Substitutions in an antibody Fv designed against a Ruminococcus Smr domain

The target was an Smr domain from Ruminococcus. Its modelled binding site ran along a strand near the N-terminus and took in the following loop, one face of a helix and a second loop.

Target sequence: MYSRTIDLHGMTVAEARRAMLALLKSCPASVREIEVIHGSHSGQALLRYVRVELKHPRISRKILGLNNGVTILELK

Starting Fv: VH: QVQLVQSGAEVKKPGASVKVSCKAFGYIITSYPMHWVRQAPGQGLEWVGWIQRDIDFANYAQKFQGRVTMTRDTSISTAYMELSRLRSDDTAVYYCARSGKRGPNLPIWGQGTMVTVSS VL: DIQMTQSPSSVSASVGDRVTIACRASESISKDLNWYQQRPGKAPQLLIYAASNLQSGVPSRFSGSGSGTDFTLTINSLQPEDFATYYCQQYSKKPFTFGGGTKLEIK

Predicted structure:
Amino acid sequence: MYSRTIDLHGMTVAEARRAMLALLKSCPASVREIEVIHGSHSGQALLRYVRVELKHPRISRKILGLNNGVTILELK
Amino acid sequence: QVQLVQSGAEVKKPGASVKVSCKAFGYIITSYPMHWVRQAPGQGLEWVGWIQRDIDFANYAQKFQGRVTMTRDTSISTAYMELSRLRSDDTAVYYCARSGKRGPNLPIWGQGTMVTVSS
Amino acid sequence: DIQMTQSPSSVSASVGDRVTIACRASESISKDLNWYQQRPGKAPQLLIYAASNLQSGVPSRFSGSGSGTDFTLTINSLQPEDFATYYCQQYSKKPFTFGGGTKLEIK
């Protein structure tokens, strides 16, 4: 209810961008967090996309997980 | 304790559709993604696609794009795979499989559903 | 799609033998590789995830190694219950393709 999770494994950066923007556009205002699973080995490009390149007005901050394969997006 | 139980065998004619169900026991179905994998008789495993755990978003192998839909009904803890415009080479056992929480390894499998497509 | 090539397609071995099964990816998949065992008439079972991590409940005679494009599954001291077909699967890029399988027959 208050969070969502998306697993980007196997996506290209272009596919991940489309998926993330669609998710962020459709997320109800009650959702406060998105847990993004992107990996760290084969997902270096996805990690960089999520942590560095992804921008959206609903994202208030990005919380780096203890695991390099996960990023938490805090939403406003 | 964690278990996936699939619907029974189906016999279909070419051109029909089939909808296979996969009921989850022992966990909340929105806590893990669900994959579908098929195996033609005497052949290897083929990944069909997956649906995310708690968002309505699925990805399919390109060869099934446009013919397959993966959904779930959380009120009855059940995932579905529907395959349309069936042809004889869709004859296979179809498995649902629950992925791991942090990545797509498949520790939990259903028993499989045989779908036979014959004229 | 990433092609996963397993070798050999079948192998016959005796109880107590050491068996090695190879899996090669058509492009680098880093360590994004799983191994499964499938006994006749049964659903597959996860043995190894992330190339080398042993799944809970799997005997320690199973091990996995490799990175990039070349991976191996090793069974030390083969047991009668190990006759089965073994599949690798990559999860670096969808579709998450499986290898063609290696059928292990016990002499």
């Amino acid at each position: 209810m208050y969070s969502r999770t998306i697993d980007l494994h196997g996506m290209t950066v272009a596919e991940a961008r489309r998926a993330m923007l669609a998710l962020l556009k459709s997320c109800p205002a009650s959702v406060r967090e998105i847990e993004v699973i992107h990996g760290s080995h084969s997902g270096q490009a996805l990690l960089r996309y999520v942590r560095v390149e992804l921008k959206h007005p609903r994202i208030s901050r990005k919380i780096l997980g203890l695991n390099n394969g996960v990023t938490i997006l805090e939403l406003k | 304790q964690v278990q996936l139980v699939q619907s029974g065998a189906e016999v279909k004619k070419p051109g029909a559709s089939v909808k296979v169900s996969c009921k989850a026991f022992g966990y909340i179905i929105t806590s893990y993604p669900m994959h579908w994998v098929r195996q033609a008789p005497g052949q290897g495993l083929e990944w069909v696609g997956w649906i995310q755990r708690d968002i309505d978003f699925a990805n399919y192998a390109q060869k099934f794009q446009g013919r397959v839909t993966m959904t779930r009904d959380t009120s009855i803890s059940t995932a579905y795979m529907e395959l349309s415009r069936l042809r004889s080479d869709d004859t296979a056992v179809y498995y649902c499989a629950r992925s791991g929480k942090r990545g797509p390894n498949l520790p939990i499998w259903g028993q499989g559903t045989m779908v036979t497509v014959s004229s | 799609d990433i092609q996963m090539t397993q070798s050999p397609s079948s192998v016959s071995a005796s109880v107590g033998d050491r068996v090695t099964i190879a899996c090669r990816a058509s492009e680098s998949i880093s360590k994004d590789l799983n191994w499964y065992q499938q006994r006749p008439g049964k659903a597959p079972q996860l043995l190894i995830y992330a190339a080398s991590n042993l799944q809970s409940g799997v005997p320690s005679r199973f091990s996995g190694s490799g990175s990039g494009t070349d991976f191996t599954l090793t069974i030390n001291s083969l047991q009668p219950e190990d006759f089965a077909t073994y599949y690798c699967q990559q999860y670096s890029k969808k579709p998450f393709t499986f290898g063609g399988g290696t059928k292990l027959e016990i002499k």

All structures, and every verdict on whether binding rose, fell or held, were computed rather than measured. Numbering is sequential along each chain and follows no antibody scheme. Binder residues are marked VH or VL, and unmarked residues belong to the target.

In the starting model, CDR-H2 lay along strand residues R4 to D7 and reached A19 and L23 on the helix. CDR-H3 and CDR-L3 met at the loop containing H9 and G10, while CDR-L1 touched H41 and S42. Each step was made on, and compared with, the best design so far, called the working design.

Step 1. VH R53P replaced a CDR-H2 arginine that rested against T5. Predicted affinity decreased, and the substitution was dropped. The variant could not be placed reliably on the target, so its contacts were unknown. Proline lacks a backbone NH and restricts the chain, and it may have bent the loop away from the strand.

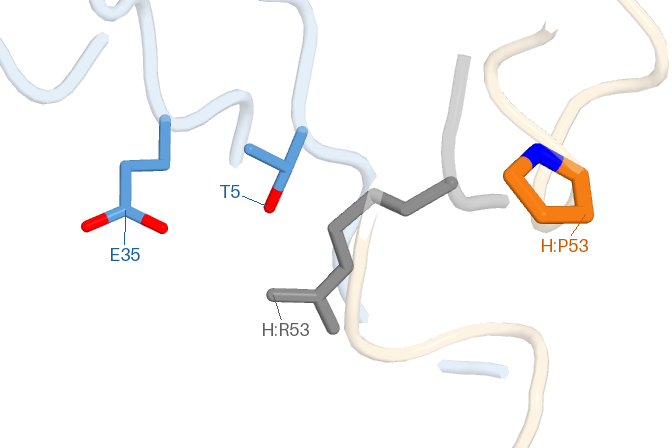
VH R53P laid onto the earlier design's pose near T5 and E35, with the old side chain gray, the new one orange and target residues blue. These views use one predicted model apiece and draw its polar contacts as dashes; some don't hold up in repeat predictions, and the text doesn't count them.

Step 2. VL F96M exchanged the CDR-L3 phenylalanine that lay against H9 and G10. The variant scored far below the working design and was set aside. No dependable binding geometry emerged. A flexible methionine was probably a poor stand-in for a flat ring against a histidine and the exposed backbone of a glycine.

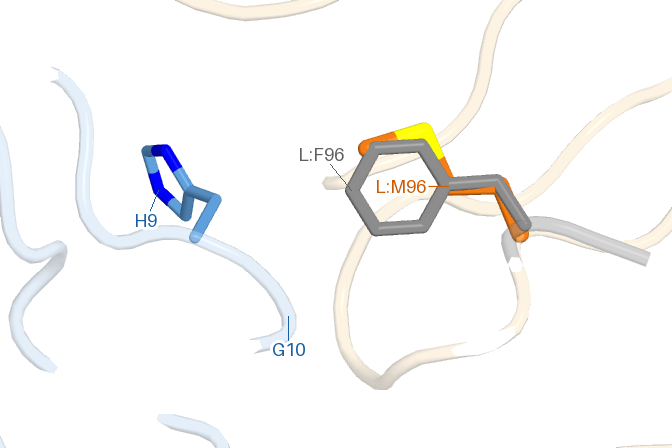
VL F96M beside target residues H9 and G10.

Step 3. VH D54M altered the CDR-H2 aspartate that touched R4 and hydrogen-bonded to the T5 backbone. It came out far behind in the prediction and was discarded. The modelled complex was uncertain, but methionine would be unlikely to preserve that hydrogen bond, and it also removed a negative charge beside an arginine.

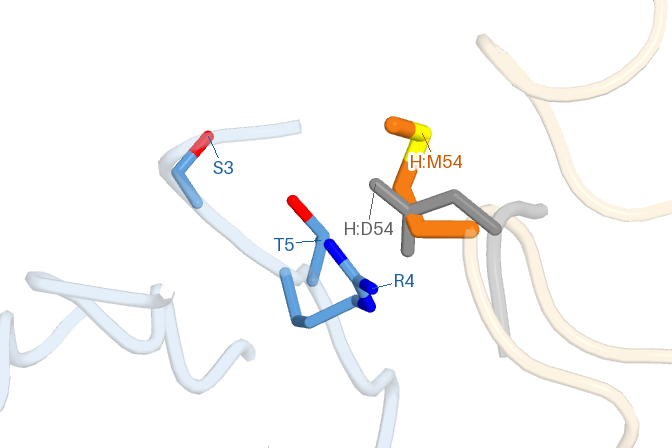
VH D54M laid onto the earlier design's pose, with S3, R4 and T5.

Step 4. VH Q52Y/D54N changed the same aspartate along with the glutamine that contacted I6 and D7 and hydrogen-bonded to the D7 backbone. The pair ranked far lower, and neither substitution was kept. There was no trustworthy pose to inspect. Tyrosine may have been too bulky beside the strand, or the aspartate's charge may have been missed, but the two effects could not be separated.

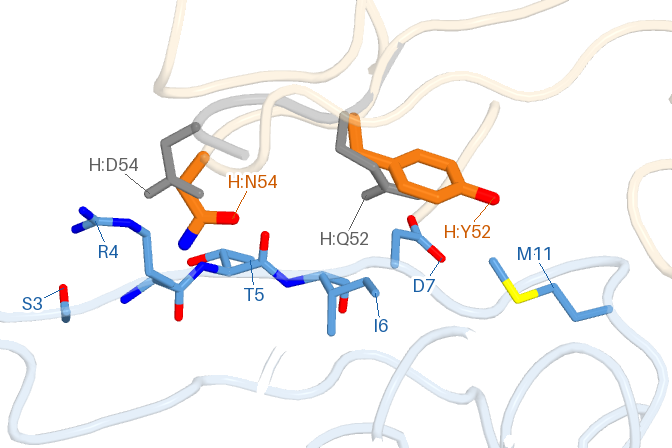
VH Q52Y/D54N laid onto the earlier design's pose, with S3 to D7 and M11.

Step 5. VL K94L replaced a CDR-L3 lysine that formed a salt bridge with E15 and a backbone-to-backbone hydrogen bond with G10. Predicted affinity increased, and the variant became the working design. Leucine kept the backbone bond and settled against G10 and M11. The salt bridge was gone, as was the contact between VH I55 and R4. Nonpolar packing beside M11 was plausibly worth more than an ion pair that had to compete with water.

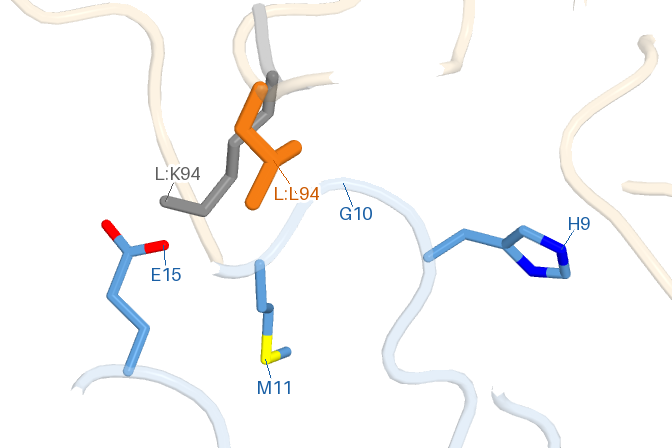
VL K94L with H9, G10, M11 and E15 of the target.

Step 6. VH G103H added a side chain to a CDR-H3 glycine that only grazed D7 and H9. The variant was superior by the score and was carried forward. The histidine made no persistent contact with the target, so the contacts did not explain the gain. An effect on the shape or flexibility of the loop was possible.

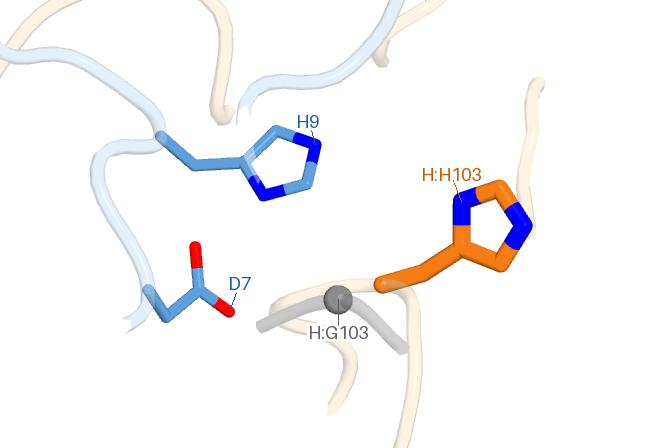
VH G103H near D7 and H9.

Step 7. VH Q52R put a longer, charged residue in place of the glutamine that lay against I6 and D7 and bonded to the D7 backbone. Predicted affinity decreased sharply, so glutamine stayed. The variant had no well-defined placement. Arginine can donate hydrogen bonds too, but its reach was probably ill matched to the gap between loop and strand.

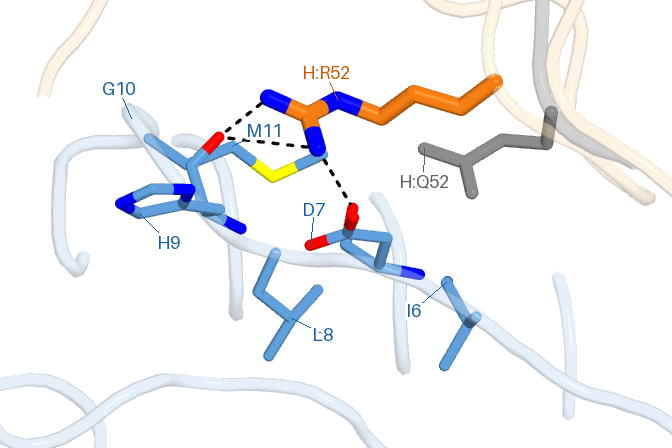
VH Q52R with target residues I6 to M11.

Step 8. VH P104T/VL K93H changed a CDR-H3 proline that sat against H9 and a CDR-L3 lysine that just brushed G10. The combination ranked lower and was not retained. Threonine made only marginal contact with D7 and H9, the new histidine likewise only brushed G10, and VL Y91 lost its packing against H9. A looser enclosure of H9 was the likely cost, although neither substitution was tested alone.

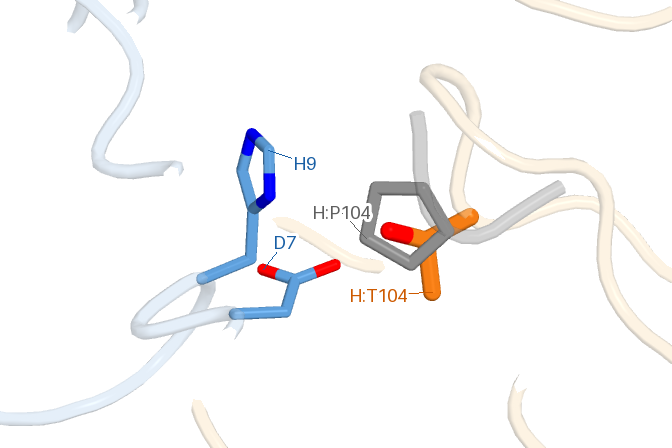
VH P104T near D7 and H9.

Step 9. VH P104F placed an aromatic ring where the proline had met H9. It scored far below the working design and was rejected. Phenylalanine did contact D7 and H9, and VL Y91 gained a backbone hydrogen bond to H9. However, packing was lost between VH Q52 and I6, VH F57 and M11, and VL Y91 and H9. The large ring seemed to shift the surrounding interface, suggesting that compact, rigid proline fitted this junction better.

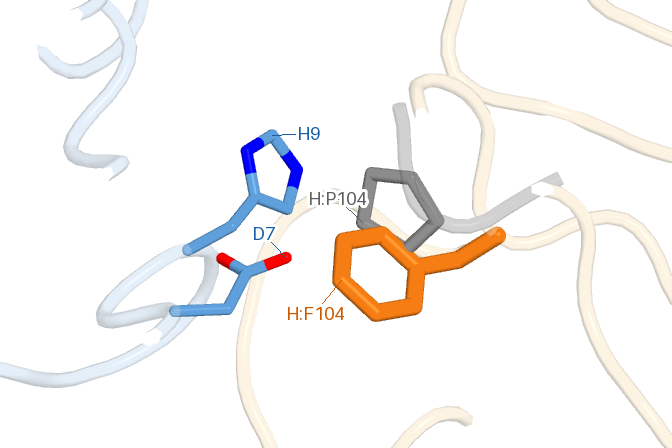
VH P104F with D7 and H9.

Step 10. VH W50L substituted the CDR-H2 tryptophan that leaned on D7. The result was far inferior by the score, and tryptophan was kept. Leucine had no lasting contact with the target, and VL Y91 again lost its packing against H9. The broad indole probably filled a space that leucine could not span, and it may also have supported neighbouring residues.

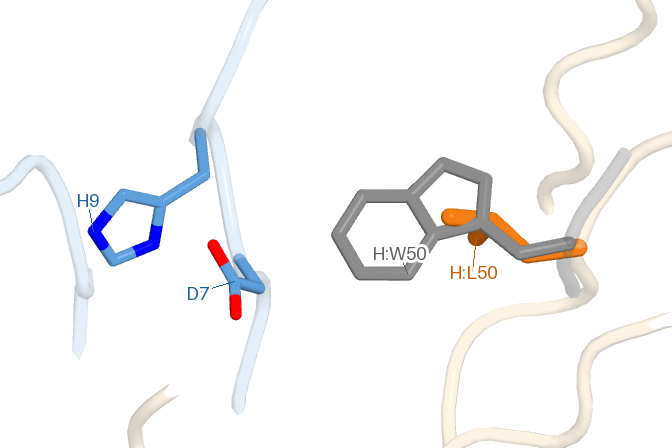
VH W50L with target residues D7 and H9.

Step 11. VL L94M exchanged the leucine that lay against G10 and M11 and shared a backbone hydrogen bond with G10. Predicted affinity was essentially unchanged, and leucine remained in the working design. Methionine reproduced the same contacts, which suggested that the position tolerated nonpolar side chains of similar size, branched or not.

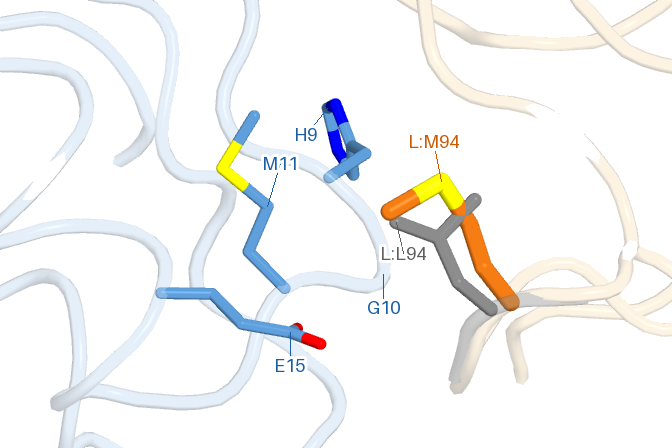
VL L94M beside H9, G10, M11 and E15.

Step 12. VH Q52S shortened the glutamine that contacted I6 and D7 and bonded to the D7 backbone. The variant came out far behind in the prediction and was dropped. Its position on the target was unresolved. Serine was presumably too short to reach the strand. Taken with the arginine result, this pointed to a need for both the length and the hydrogen-bonding geometry of glutamine.

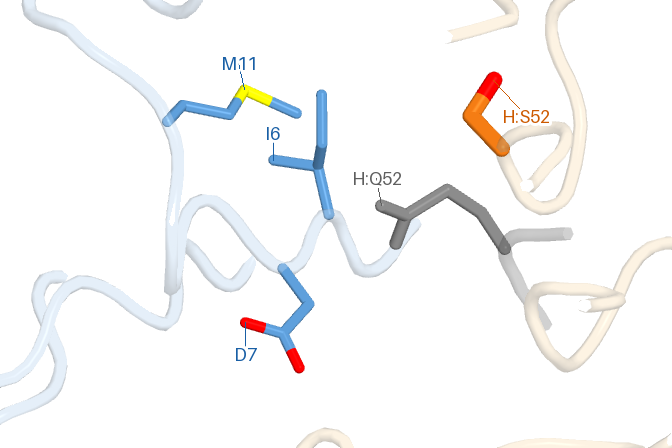
VH Q52S with I6, D7 and M11.

Step 13. VL S30F/L94N changed a CDR-L1 serine, by then only in light contact with H41 and S42, and the leucine against G10 and M11. The pair ranked about level with the working design and was not adopted. Phenylalanine packed against H41 and S42. Asparagine kept the backbone-to-backbone bond and the packing at G10 and added a hydrogen bond to that residue's backbone, but it gave up M11. Gains and losses may have cancelled, or both substitutions may have been neutral.

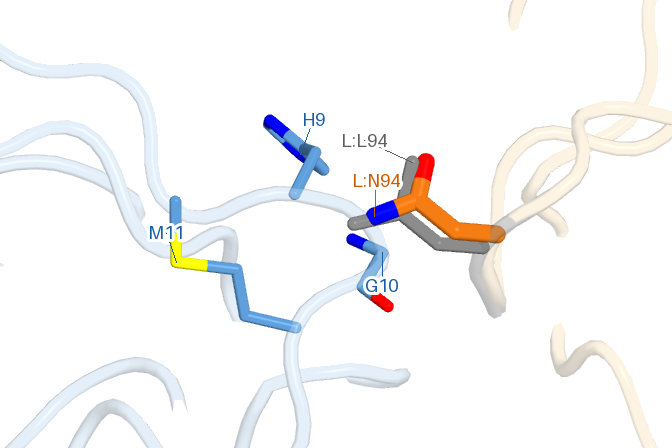
VL L94N with H9, G10 and M11.

Step 14. VH S99G/K101R altered a CDR-H3 serine with no stable target contact and a nearby lysine that skimmed I37. The variant scored above the working design, and both substitutions were carried forward. Glycine made no stable contact either, and arginine still only skimmed I37, so direct contacts left the improvement unexplained. The loop may have adopted a more favorable shape, but neither substitution could be credited individually.

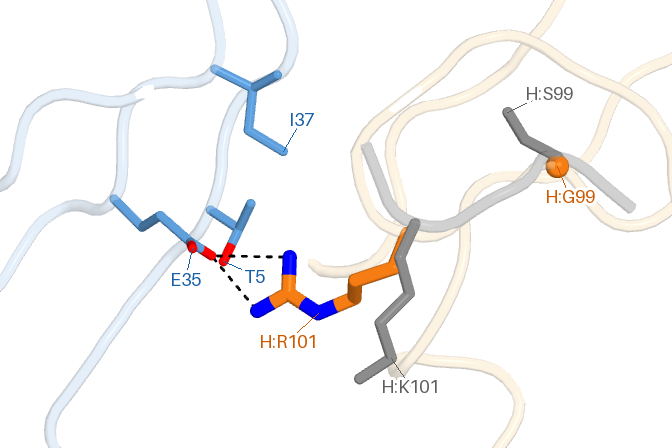
VH S99G/K101R near T5, E35 and I37.

Step 15. VH W50P/R53K replaced the CDR-H2 tryptophan against D7 and the arginine against T5. Predicted affinity decreased greatly, and the working design stood. No credible complex was obtained. Losing the tryptophan was a likely cause given step 10, though backbone strain from proline or the change to lysine could have contributed.

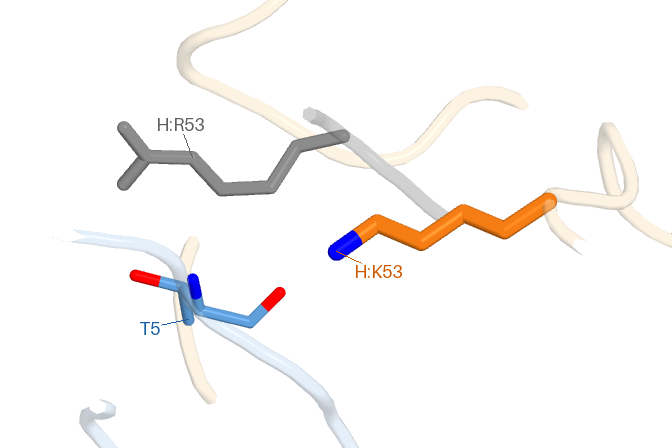
VH R53K laid onto the earlier design's pose beside T5.

Step 16. VH I55F/H103G enlarged the isoleucine that at this point touched R4, I6 and L23, and restored glycine in place of a histidine with no consistent target contact. The variant came out about even in the prediction and was not taken up. Phenylalanine contacted I6 and L23 but not R4, and glycine again grazed D7 and H9. VH F57 gained contact with A22, while VH Q52 lost its packing against I6 and D7, and VH D54 its packing against T5. Contact seemed to shift from strand to helix without net benefit, and the share of each substitution was unknown.

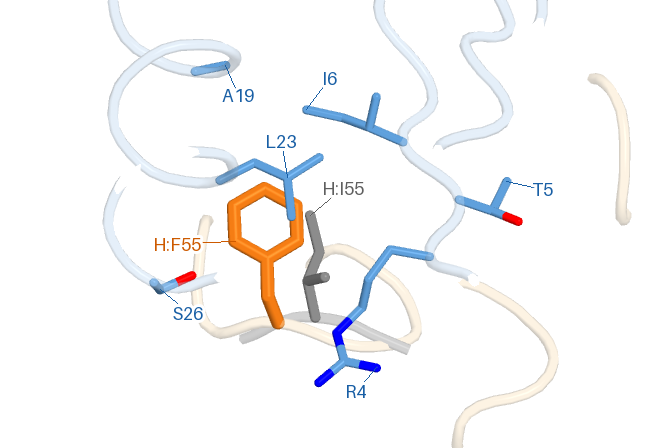
VH I55F with R4, T5, I6, A19, L23 and S26.

The best design overall was the one from step 14, carrying VH S99G/K101R/G103H and VL K94L. It ranked far higher than the starting Fv, and its interface was predicted with confidence. In that model the unchanged VH R102 formed a salt bridge with E35 and lay against V70. These contacts were absent from the starting interface and could not be traced to a particular substitution.

Final Fv: VH: QVQLVQSGAEVKKPGASVKVSCKAFGYIITSYPMHWVRQAPGQGLEWVGWIQRDIDFANYAQKFQGRVTMTRDTSISTAYMELSRLRSDDTAVYYCARGGRRHPNLPIWGQGTMVTVSS VL: DIQMTQSPSSVSASVGDRVTIACRASESISKDLNWYQQRPGKAPQLLIYAASNLQSGVPSRFSGSGSGTDFTLTINSLQPEDFATYYCQQYSKLPFTFGGGTKLEIK

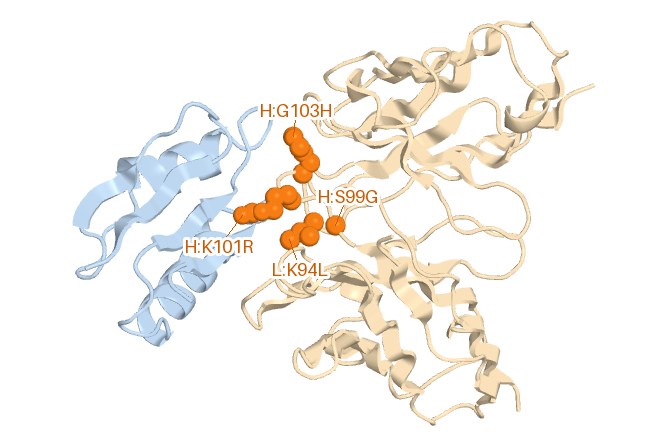
The whole final complex, with the target pale blue, the binder pale orange and the side chains that differ from the start as orange spheres.

For this target, the predictions favored a CDR-H2 closely fitted to the strand from R4 to D7. That meant glutamine at VH 52 and aspartate at VH 54 to hydrogen-bond with the target backbone, a large aromatic at VH 50 against D7, and arginine over proline at VH 53. Nonpolar side chains at VH 55 and VH 57 covered I6, M11, A19 and L23.

Around H9, the predictions favored a compact proline at VH 104 and an aromatic ring at VL 96, with VL Y91 packing alongside. At VL 94 they preferred leucine or methionine to lysine, with the backbone bond to G10 preserved. VL D32 and VL S92 supplied hydrogen bonds to S42 but were never varied. Further predicted gains came from CDR-H3 positions that made little direct contact. The changes to avoid were lengthening or shortening VH Q52, making VH D54 nonpolar, putting proline into CDR-H2, removing the rings of VH W50 or VL F96, and adding bulk at VH 104.